The starting design is an 88-residue minibinder that lays two helices and their connecting loop against a largely helical patch of a STAS/SEC14 domain-containing protein from a Polyangiaceae bacterium. All structures and binding effects described here come from prediction, not from bench experiments.

Target sequence: MRTDHDTEPLIVGPHEFRFVPPNQVRFYLRDTFDGPEVEAHLQFGYKYAELCGGLVECIVDMSQFKRVTESGRQRLTRVERPYPYHGCALLGGSFPTRTIANMIIAAGRVLTPKSFSFPIKFVDTWEDAEAWFQELQAKRRA

Starting binder: DIEDKLDKLEKIFKNFIKQIDLDIEDAEEIVEELFSFLIDLIQDYAKEKGGNPKDKRRVKKIIRRLERIFRRLMRKIRRRRKKKKKKK

Co-folded model of the target and the binder:
Amino acid sequence: MRTDHDTEPLIVGPHEFRFVPPNQVRFYLRDTFDGPEVEAHLQFGYKYAELCGGLVECIVDMSQFKRVTESGRQRLTRVERPYPYHGCALLGGSFPTRTIANMIIAAGRVLTPKSFSFPIKFVDTWEDAEAWFQELQAKRRA
Amino acid sequence: DIEDKLDKLEKIFKNFIKQIDLDIEDAEEIVEELFSFLIDLIQDYAKEKGGNPKDKRRVKKIIRRLERIFRRLMRKIRRRRKKKKKKK
């Protein structure tokens, strides 16, 4: 079956999820992010990690993102299965949005540390995200 | 244990509010959202781990302490906004 040429984005509410070969998932978040939408993003990540035969790189584009709802915050901080990520780059977002994201990450590392064992970094550009992933890859080879 | 995790969550909140620039336009919204988030997490976590009387008292104590911090901070933000309006 065709893969790269037939890959379509998955639209979940206002959000767009994409797989970018060979091993990257991208989550374009827009407006709010609730519990069911968080669940869908987890399943998307697990699906493509399985298809890649390993962990994936994760980019979350927050440029049009406003907030995580109560149910979203609860689901993000209460993940029992480890995220399938080599690392997660959080791209853009307003200062309020980045502040809440940092709190979610900190809380998740207290409540479910096994699930939040992967590196996370705030970046300003797509180029910075890719450079960081190359840095992480080099560390794994060393 | 529950007491250790609750103390860590409280510390996280205190650290984040120390870092907020109270003069930004969104300061009130950020502080309200952080407070609401932390209260919800504490209540959910305490509910999941069960509630002997000692743990329930500890949870109430932490929530009251966070509420005092929140109210003090909101008053401070509102005072700063009044000063800015007067200078304009």
């Amino acid at each position: 079956m065709r893969t790269d040429h037939d890959t379509e984005p998955l639209i979940v509410g206002p959000h767009e999820f994409r797989f970018v070969p060979p091993n990257q998932v991208r989550f374009y978040l827009r407006d709010t992010f609730d519990g069911p939408e968080v669940e869908a993003h987890l399943q998307f990540g697990y699906k493509y990690a399985e298809l890649c035969g390993g962990l994936v790189e994760c980019i979350v584009d927050m440029s049009q993102f406003k907030r995580v709802t109560e149910s979203g915050r609860q689901r993000l901080t209460r993940v029992e299965r480890p995220y399938p990520y080599h690392g997660c780059a959080l791209l853009g977002g307003s200062f309020p949005t980045r502040t809440i994201a940092n709190m979610i990450i900190a809380a998740g590392r207290v409540l479910t540390p096994k699930s939040f064992s992967f590196p996370i970094k705030f970046v300003d550009t797509w180029e910075d995200a890719e450079a960081w992933f190359q840095e992480l890859q080099a560390k794994r080879r060393a | 244990d529950i007491e250790d995790k609750l103390d860590k969550l409280e510390k996280i909140f205190k650290n984040f509010i120390k870092q907020i620039d109270l003069d930004i336009e969104d300061a009130e919204e950020i502080v309200e959202e952080l407070f609401s988030f932390l209260i919800d997490l504490i209540q959910d976590y305490a509910k999941e781990k069960g509630g002997n009387p000692k743990d329930k008292r500890r949870v109430k104590k932490i929530i009251r302490r966070l509420e005092r911090i929140f109210r003090r901070l909101m008053r401070k933000i509102r005072r700063r906004r009044k000063k800015k309006k007067k200078k304009k």

Below, residues numbered 67 or higher are the target's, and lower numbers are the binder's. The first helix rests Leu9, Ile12 and Phe16 along the target's stretch from Asn102 to Val110. The loop meets Phe95 and Pro96. The second helix covers Ile100, Met103, Ile104 and Leu111, while its acidic residues face a polar edge formed by Glu70, Arg73, Gln74 and Arg78. Each mutant is built on and compared with the reference, meaning the best design so far.

The first mutant combines p.Ile12Met, p.Asp26Asn and p.Leu41Tyr. Ile12 touches Met103, Ala106 and Val110, Asp26 touches Pro96, and Leu41 touches Leu111. Computed binding goes down sharply. Met12 trades Val110 for Ala107, Asn26 keeps Pro96, and Tyr41 adds Thr77, Ala107, Gly108 and a hydrogen bond to Thr112. Burying a hydroxyl or crowding Phe37 may be costly, but the contacts show no clear culprit.

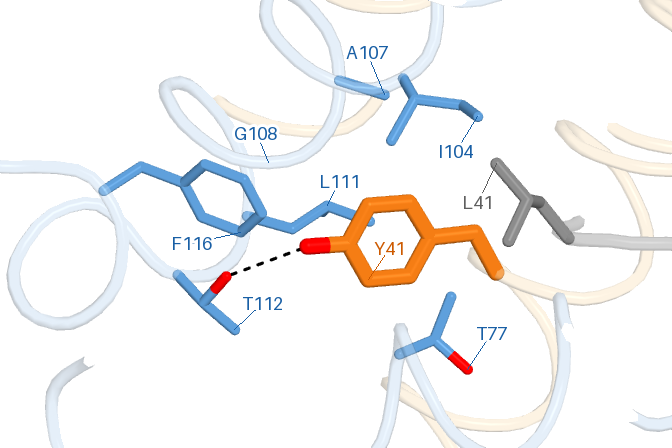
The p.Leu41Tyr site, with the old side chain gray, the new one orange, and target residues including Thr77, Leu111 and Thr112 blue. The close-ups each come from a single predicted structure, whose polar contacts are dashed; the description keeps to bonds found in a majority of the models.

Next come p.Asp26Lys and p.Ile30Tyr, both beside Pro96, and p.Phe37Asp, which replaces a ring lying against Arg73, Met103 and Ile104. The set is predicted to be severely damaging. No reliable bound arrangement emerges, plausibly in part because a carboxylate is expensive to bury against hydrophobic side chains.

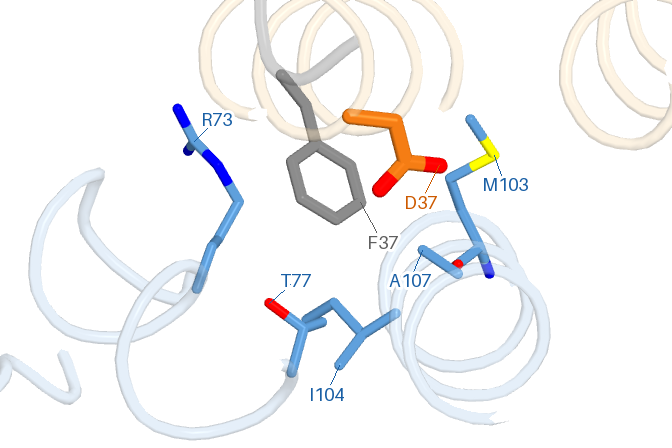
The p.Phe37Asp substitution overlaid on the reference pose, near target Arg73, Met103 and Ile104.

With p.Lys8Ile, p.Phe13Trp and p.Glu29Asp, the changes are peripheral: Lys8 touches Val110, Phe13 grazes Met103, and Glu29 has no lasting partner. The modelled interaction gets weaker. Ile8 keeps Val110, while Trp13 settles on Met103 and Leu38 loses it, suggesting that the larger ring displaces existing packing.

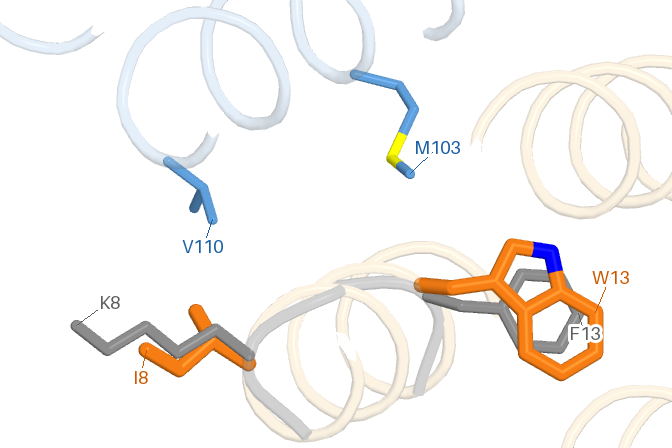
The p.Lys8Ile and p.Phe13Trp sites with target Met103 and Val110.

The substitutions p.Glu33Gln, p.Phe37Leu and p.Glu48Ala remove salt bridges to Arg73 and Arg78 and shrink the side chain over Met103 and Ile104. They are predicted to be tolerated. Gln33 still touches Ile100, Leu37 keeps the ring's partners, and Ala48 disengages. Both salt bridges look dispensable, as exposed ones often are.

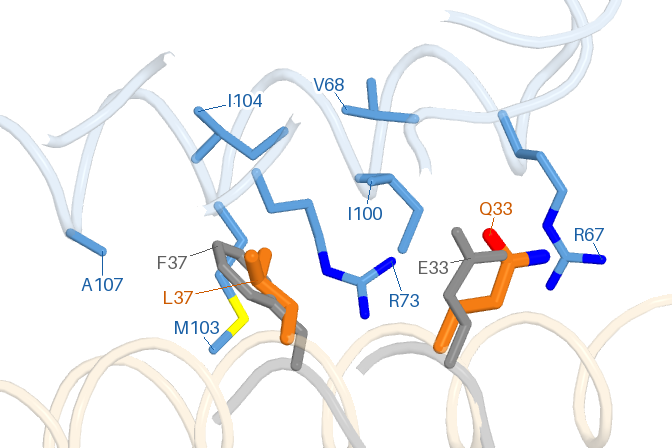
The p.Phe37Leu and p.Glu33Gln sites with target Arg73, Ile100, Met103 and Ile104.

Another mutant makes p.Lys8Arg beside Val110, p.Leu38Met beside Met103, and p.Asp40Gly, where the aspartate pairs with Arg73 but lies close to Glu70. It is predicted to bind better and becomes the reference. Arg8 and Met38 keep the same partners, and Arg73 now pairs with Asp44 instead of Glu33 and Asp40. Relief of repulsion from Glu70 is a reasonable explanation, though no substitution is tested alone.

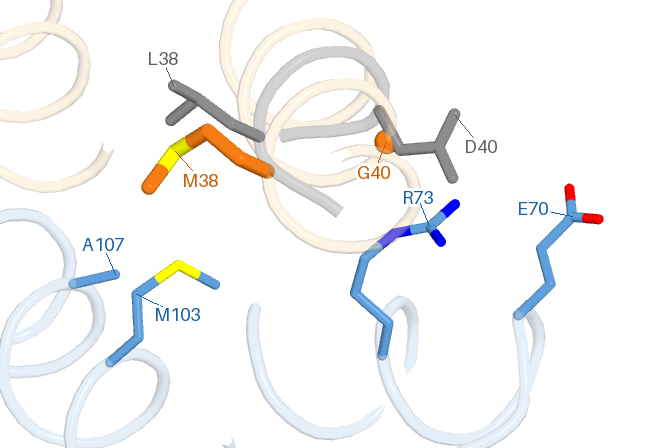
The p.Asp40Gly and p.Leu38Met sites with target Glu70, Arg73 and Met103.

On that background, p.Ile24Phe and p.Ile30Tyr enlarge residues touching Phe95 and Pro96, respectively. The pair underperforms in silico. Both rings meet Pro96 and Tyr30 reaches Ile100, but Asp26 loses Pro96 and Leu41 loses Leu111. This corner may accommodate aromatic bulk poorly.

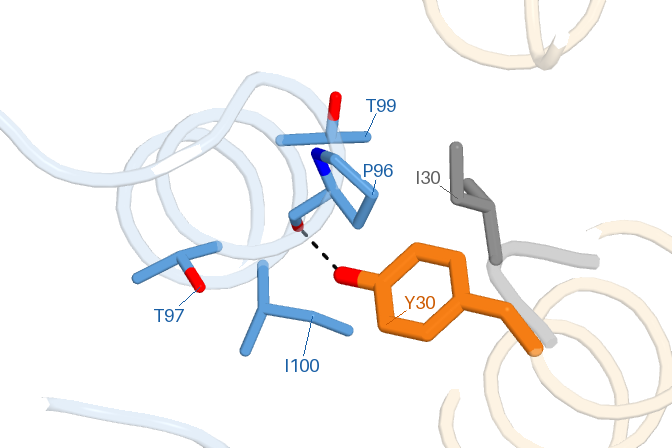
The p.Ile30Tyr site with target Pro96, Thr99 and Ile100.

Leu9 sits against Ala107, Val110 and Leu111, and Tyr45 also meets Leu111. With p.Leu9Asp and p.Tyr45Trp, the design is predicted to bind far worse. The binder cannot be placed with confidence. A charge in that nonpolar patch is the likelier cause, although the tryptophan may contribute.

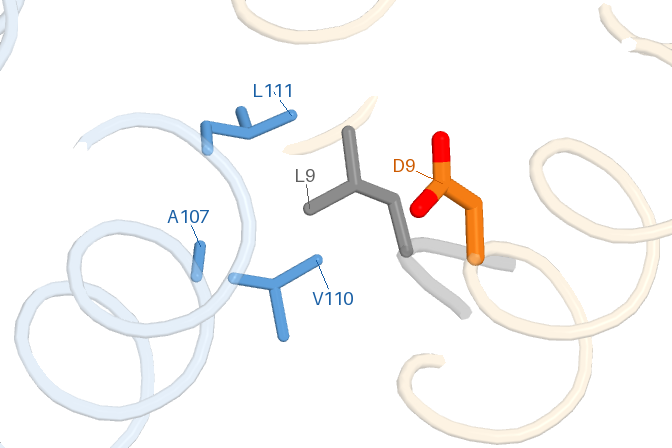
The p.Leu9Asp site with target Ala107, Val110 and Leu111.

The trio p.Phe16Tyr, p.Ile30Ser and p.Glu33Trp alters Phe16 on Asn102 and Met103, Ile30 on Pro96, and Glu33 on Ile100. Computed binding goes down. Tyr16 adds Thr99, and Trp33 reaches Arg67 and hydrogen bonds to the Val68 backbone, but Ser30 lets go of the target. The additions apparently fail to make up for lost hydrophobic packing near the loop.

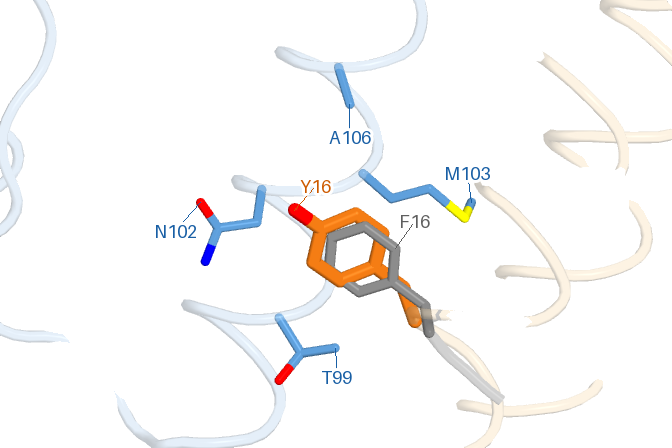
The p.Phe16Tyr site with target Thr99, Asn102 and Met103.

In the next mutant, p.Leu9Tyr revisits the patch around Val110, p.Glu33Ile changes a neighbor of Ile100, and p.Glu48Trp removes the Arg78 salt bridge. The modelled interaction gets much weaker. Tyr9 loses Leu111, Ile33 only brushes Ile100, and Trp48 lies against Arg78 and Leu111. Loop contacts with Phe95 and Pro96 also disappear, so the binder may seat less well overall.

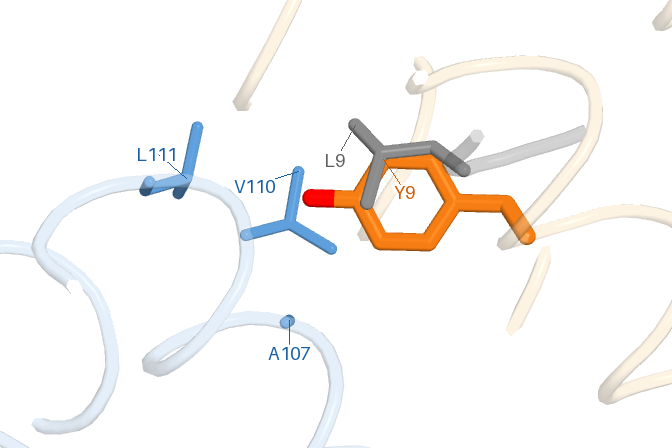
The p.Leu9Tyr site with target Ala107, Val110 and Leu111.

The same positions, with the same original partners, then receive p.Leu9Phe, p.Glu33Gln and p.Glu48Gln. Predicted binding is essentially unchanged. Phe9 touches Val110 and Leu111, Gln33 keeps Ile100, and Gln48 has no stable partner. Position 9 seems to accept a purely nonpolar ring, though the differing companion substitutions prevent blaming tyrosine's hydroxyl alone.

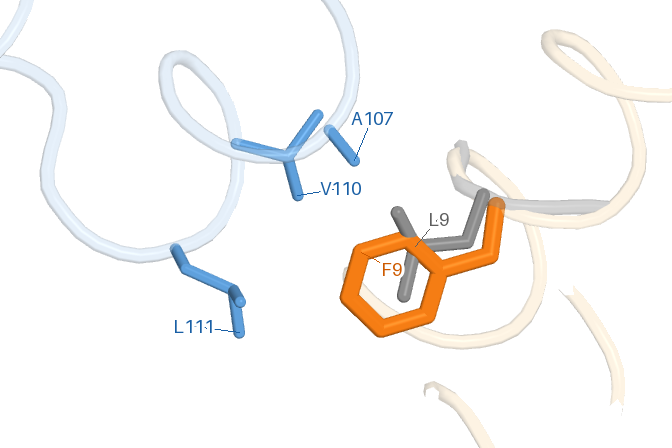
The p.Leu9Phe site with target Ala107, Val110 and Leu111.

Now take p.Gln19Gly, at a position without regular target contact, and p.Ile30Leu, where the reference's isoleucine touches just Pro96. The pair is predicted to be advantageous, and both are carried forward. Leu30 spans Phe95, Pro96, Thr99 and Ile100. Branching farther from the backbone probably fits this surface better, although an indirect effect of Gly19 remains possible.

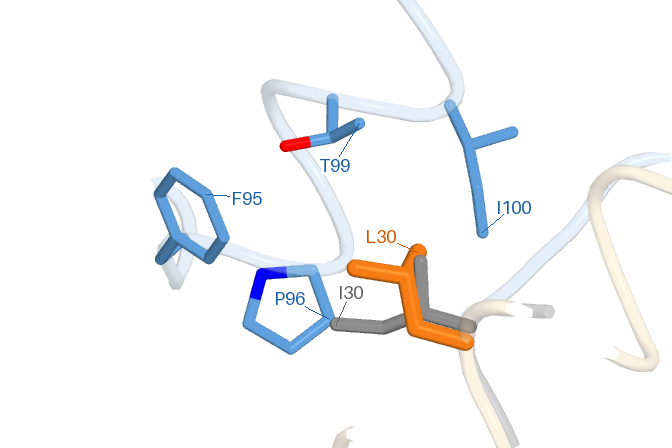
The p.Ile30Leu site with target Phe95, Pro96, Thr99 and Ile100.

Two rings change in p.Phe16Leu and p.Phe37Trp. Phe16 covers Thr99, Asn102, Met103 and Ala106, while Phe37 covers Arg73, Met103 and Ile104. Computed binding holds about level. Leu16 retains only Asn102 and Met103, and Trp37 adds Val68, so the effects may cancel or both be small.

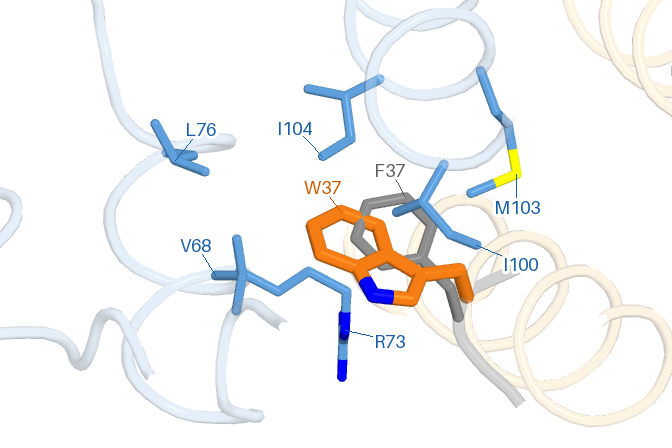
The p.Phe37Trp site with target Val68, Arg73, Leu76, Met103 and Ile104.

A related mutant pairs p.Phe37Trp with p.Ile24Val, shortening the loop residue on Phe95. This is predicted to be tolerated, without a gain. Val24 loses contact, and Trp37 picks up Val68 and Ile100 while leaving Met103. Extra bulk at position 37 seems to buy little.

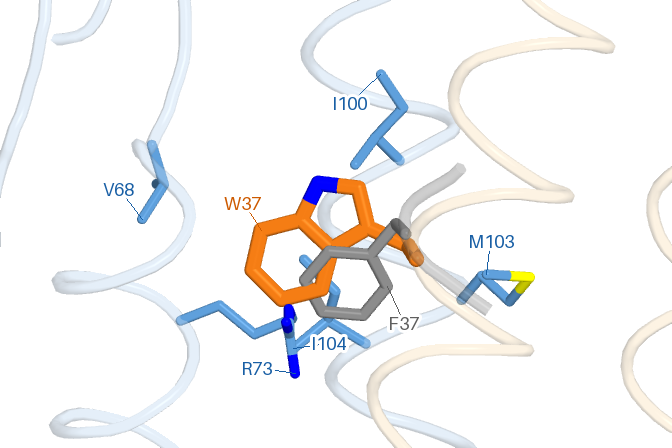
The p.Phe37Trp site with target Val68, Arg73, Ile100 and Ile104.

Along the second helix, p.Phe37Ala, p.Leu41Phe and p.Asp44Asn come together. Phe37 covers Arg73, Met103 and Ile104, Leu41 touches Arg73, Thr77 and Leu111, and Asp44 bonds with Arg73 and Gln74. The mutant outperforms the reference in silico and replaces it. Ala37 keeps only Arg73, Phe41 adds Ile104 and Ala107, and Asn44 hydrogen bonds to Glu70 and Gln74. Alanine plausibly makes room for a ring one turn along, while a neutral amide can donate a hydrogen bond to Glu70.

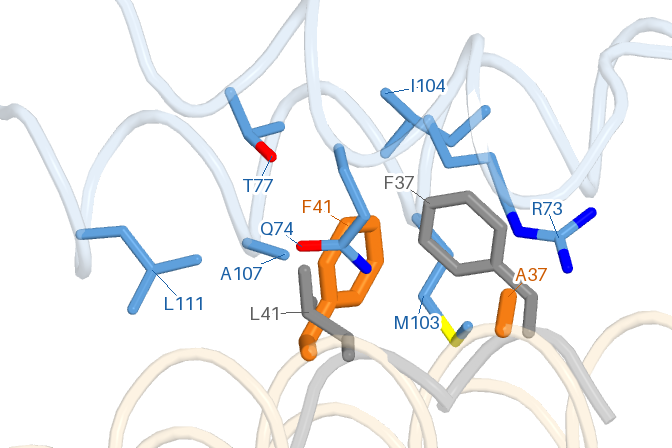
The p.Leu41Phe and p.Phe37Ala sites with target Arg73, Thr77, Ile104, Ala107 and Leu111.

Then p.Lys5Tyr, p.Arg8Phe and p.Asn44Gln lengthen that amide and replace two basic residues on Val110, of which Lys5 hydrogen bonds to its backbone. Computed binding drops steeply. The binder shifts, with both rings reaching Ala106, Gln44 moving to Leu111, and Leu9 leaving Ala107 and Val110. The lost polar bonds may have helped hold the helices in register.

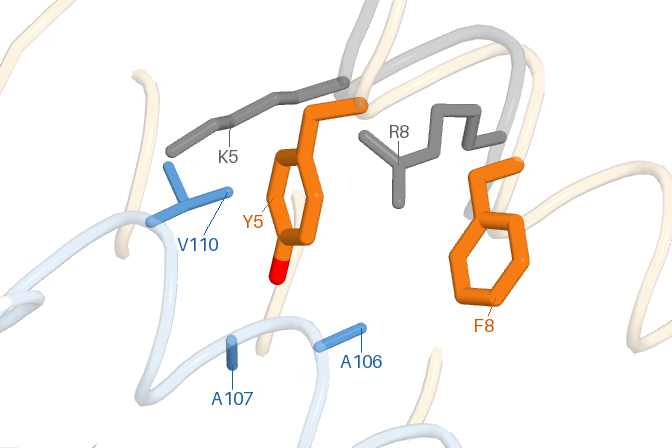
The p.Lys5Tyr and p.Arg8Phe sites with target Ala106, Ala107 and Val110, the reference binder overlaid on the mutant's pose.

The combination p.Phe16Asn, p.Leu30Ile and p.Leu34Tyr changes residues that together cover Phe95, Pro96, Thr99, Ile100, Asn102 and Met103. It is predicted to be strongly damaging. Asn16 merely skims Ala106, Ile30 loses Ile100, and Tyr34 loses Thr99. Thinner hydrophobic coverage of this target helix is the probable reason.

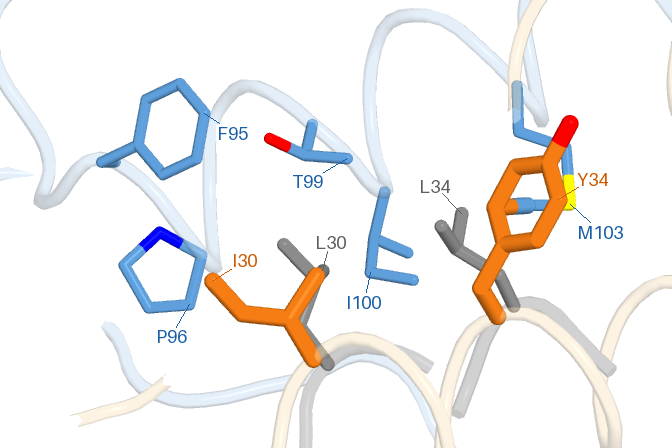
The p.Leu30Ile and p.Leu34Tyr sites with target Phe95, Pro96, Thr99, Ile100 and Met103.

The best design therefore carries p.Lys8Arg, p.Gln19Gly, p.Ile30Leu, p.Phe37Ala, p.Leu38Met, p.Asp40Gly, p.Leu41Phe and p.Asp44Asn. It is predicted to bind far better than the start, with a confidently modelled interface.

Final binder: DIEDKLDRLEKIFKNFIKGIDLDIEDAEELVEELFSAMIGFIQNYAKEKGGNPKDKRRVKKIIRRLERIFRRLMRKIRRRRKKKKKKK

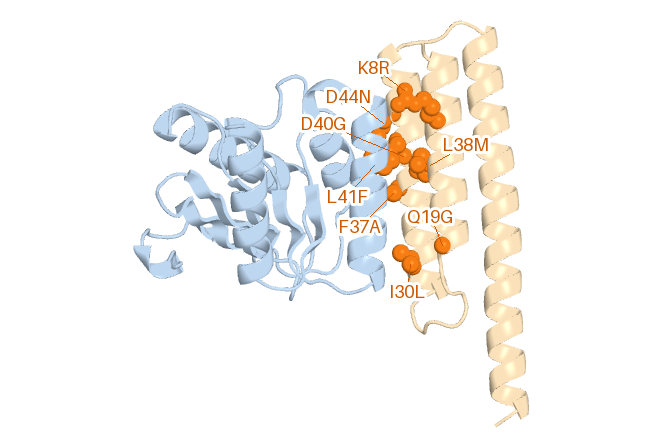
The whole final complex, with the target pale blue, the binder pale orange, and side chains that differ from the start as orange spheres.

Overall, the predictions favor well-fitted nonpolar side chains along the target from Phe95 to Leu111. On the binder, that means leucine or phenylalanine at 9 and 16, leucine at 30 and 34, methionine at 38, and phenylalanine at 41 paired with a small residue at 37. At the edges, they favor Lys5 against the backbone of target Val110, Arg8 alongside it, and uncharged Gly40 and Asn44 near target Glu70 and Gln74. Salt bridges from binder positions 33 and 48 appear optional.

Because substitutions always come in groups, the warnings are inferences. The predictions disfavor aspartate at 9 or 37, small polar residues at 16 or 30, tyrosine at 9, 30, 34 or 41, and added aromatic bulk at 5, 8 or 13. A larger side chain that gains contacts seems worthwhile only when the rest of the binder stays seated.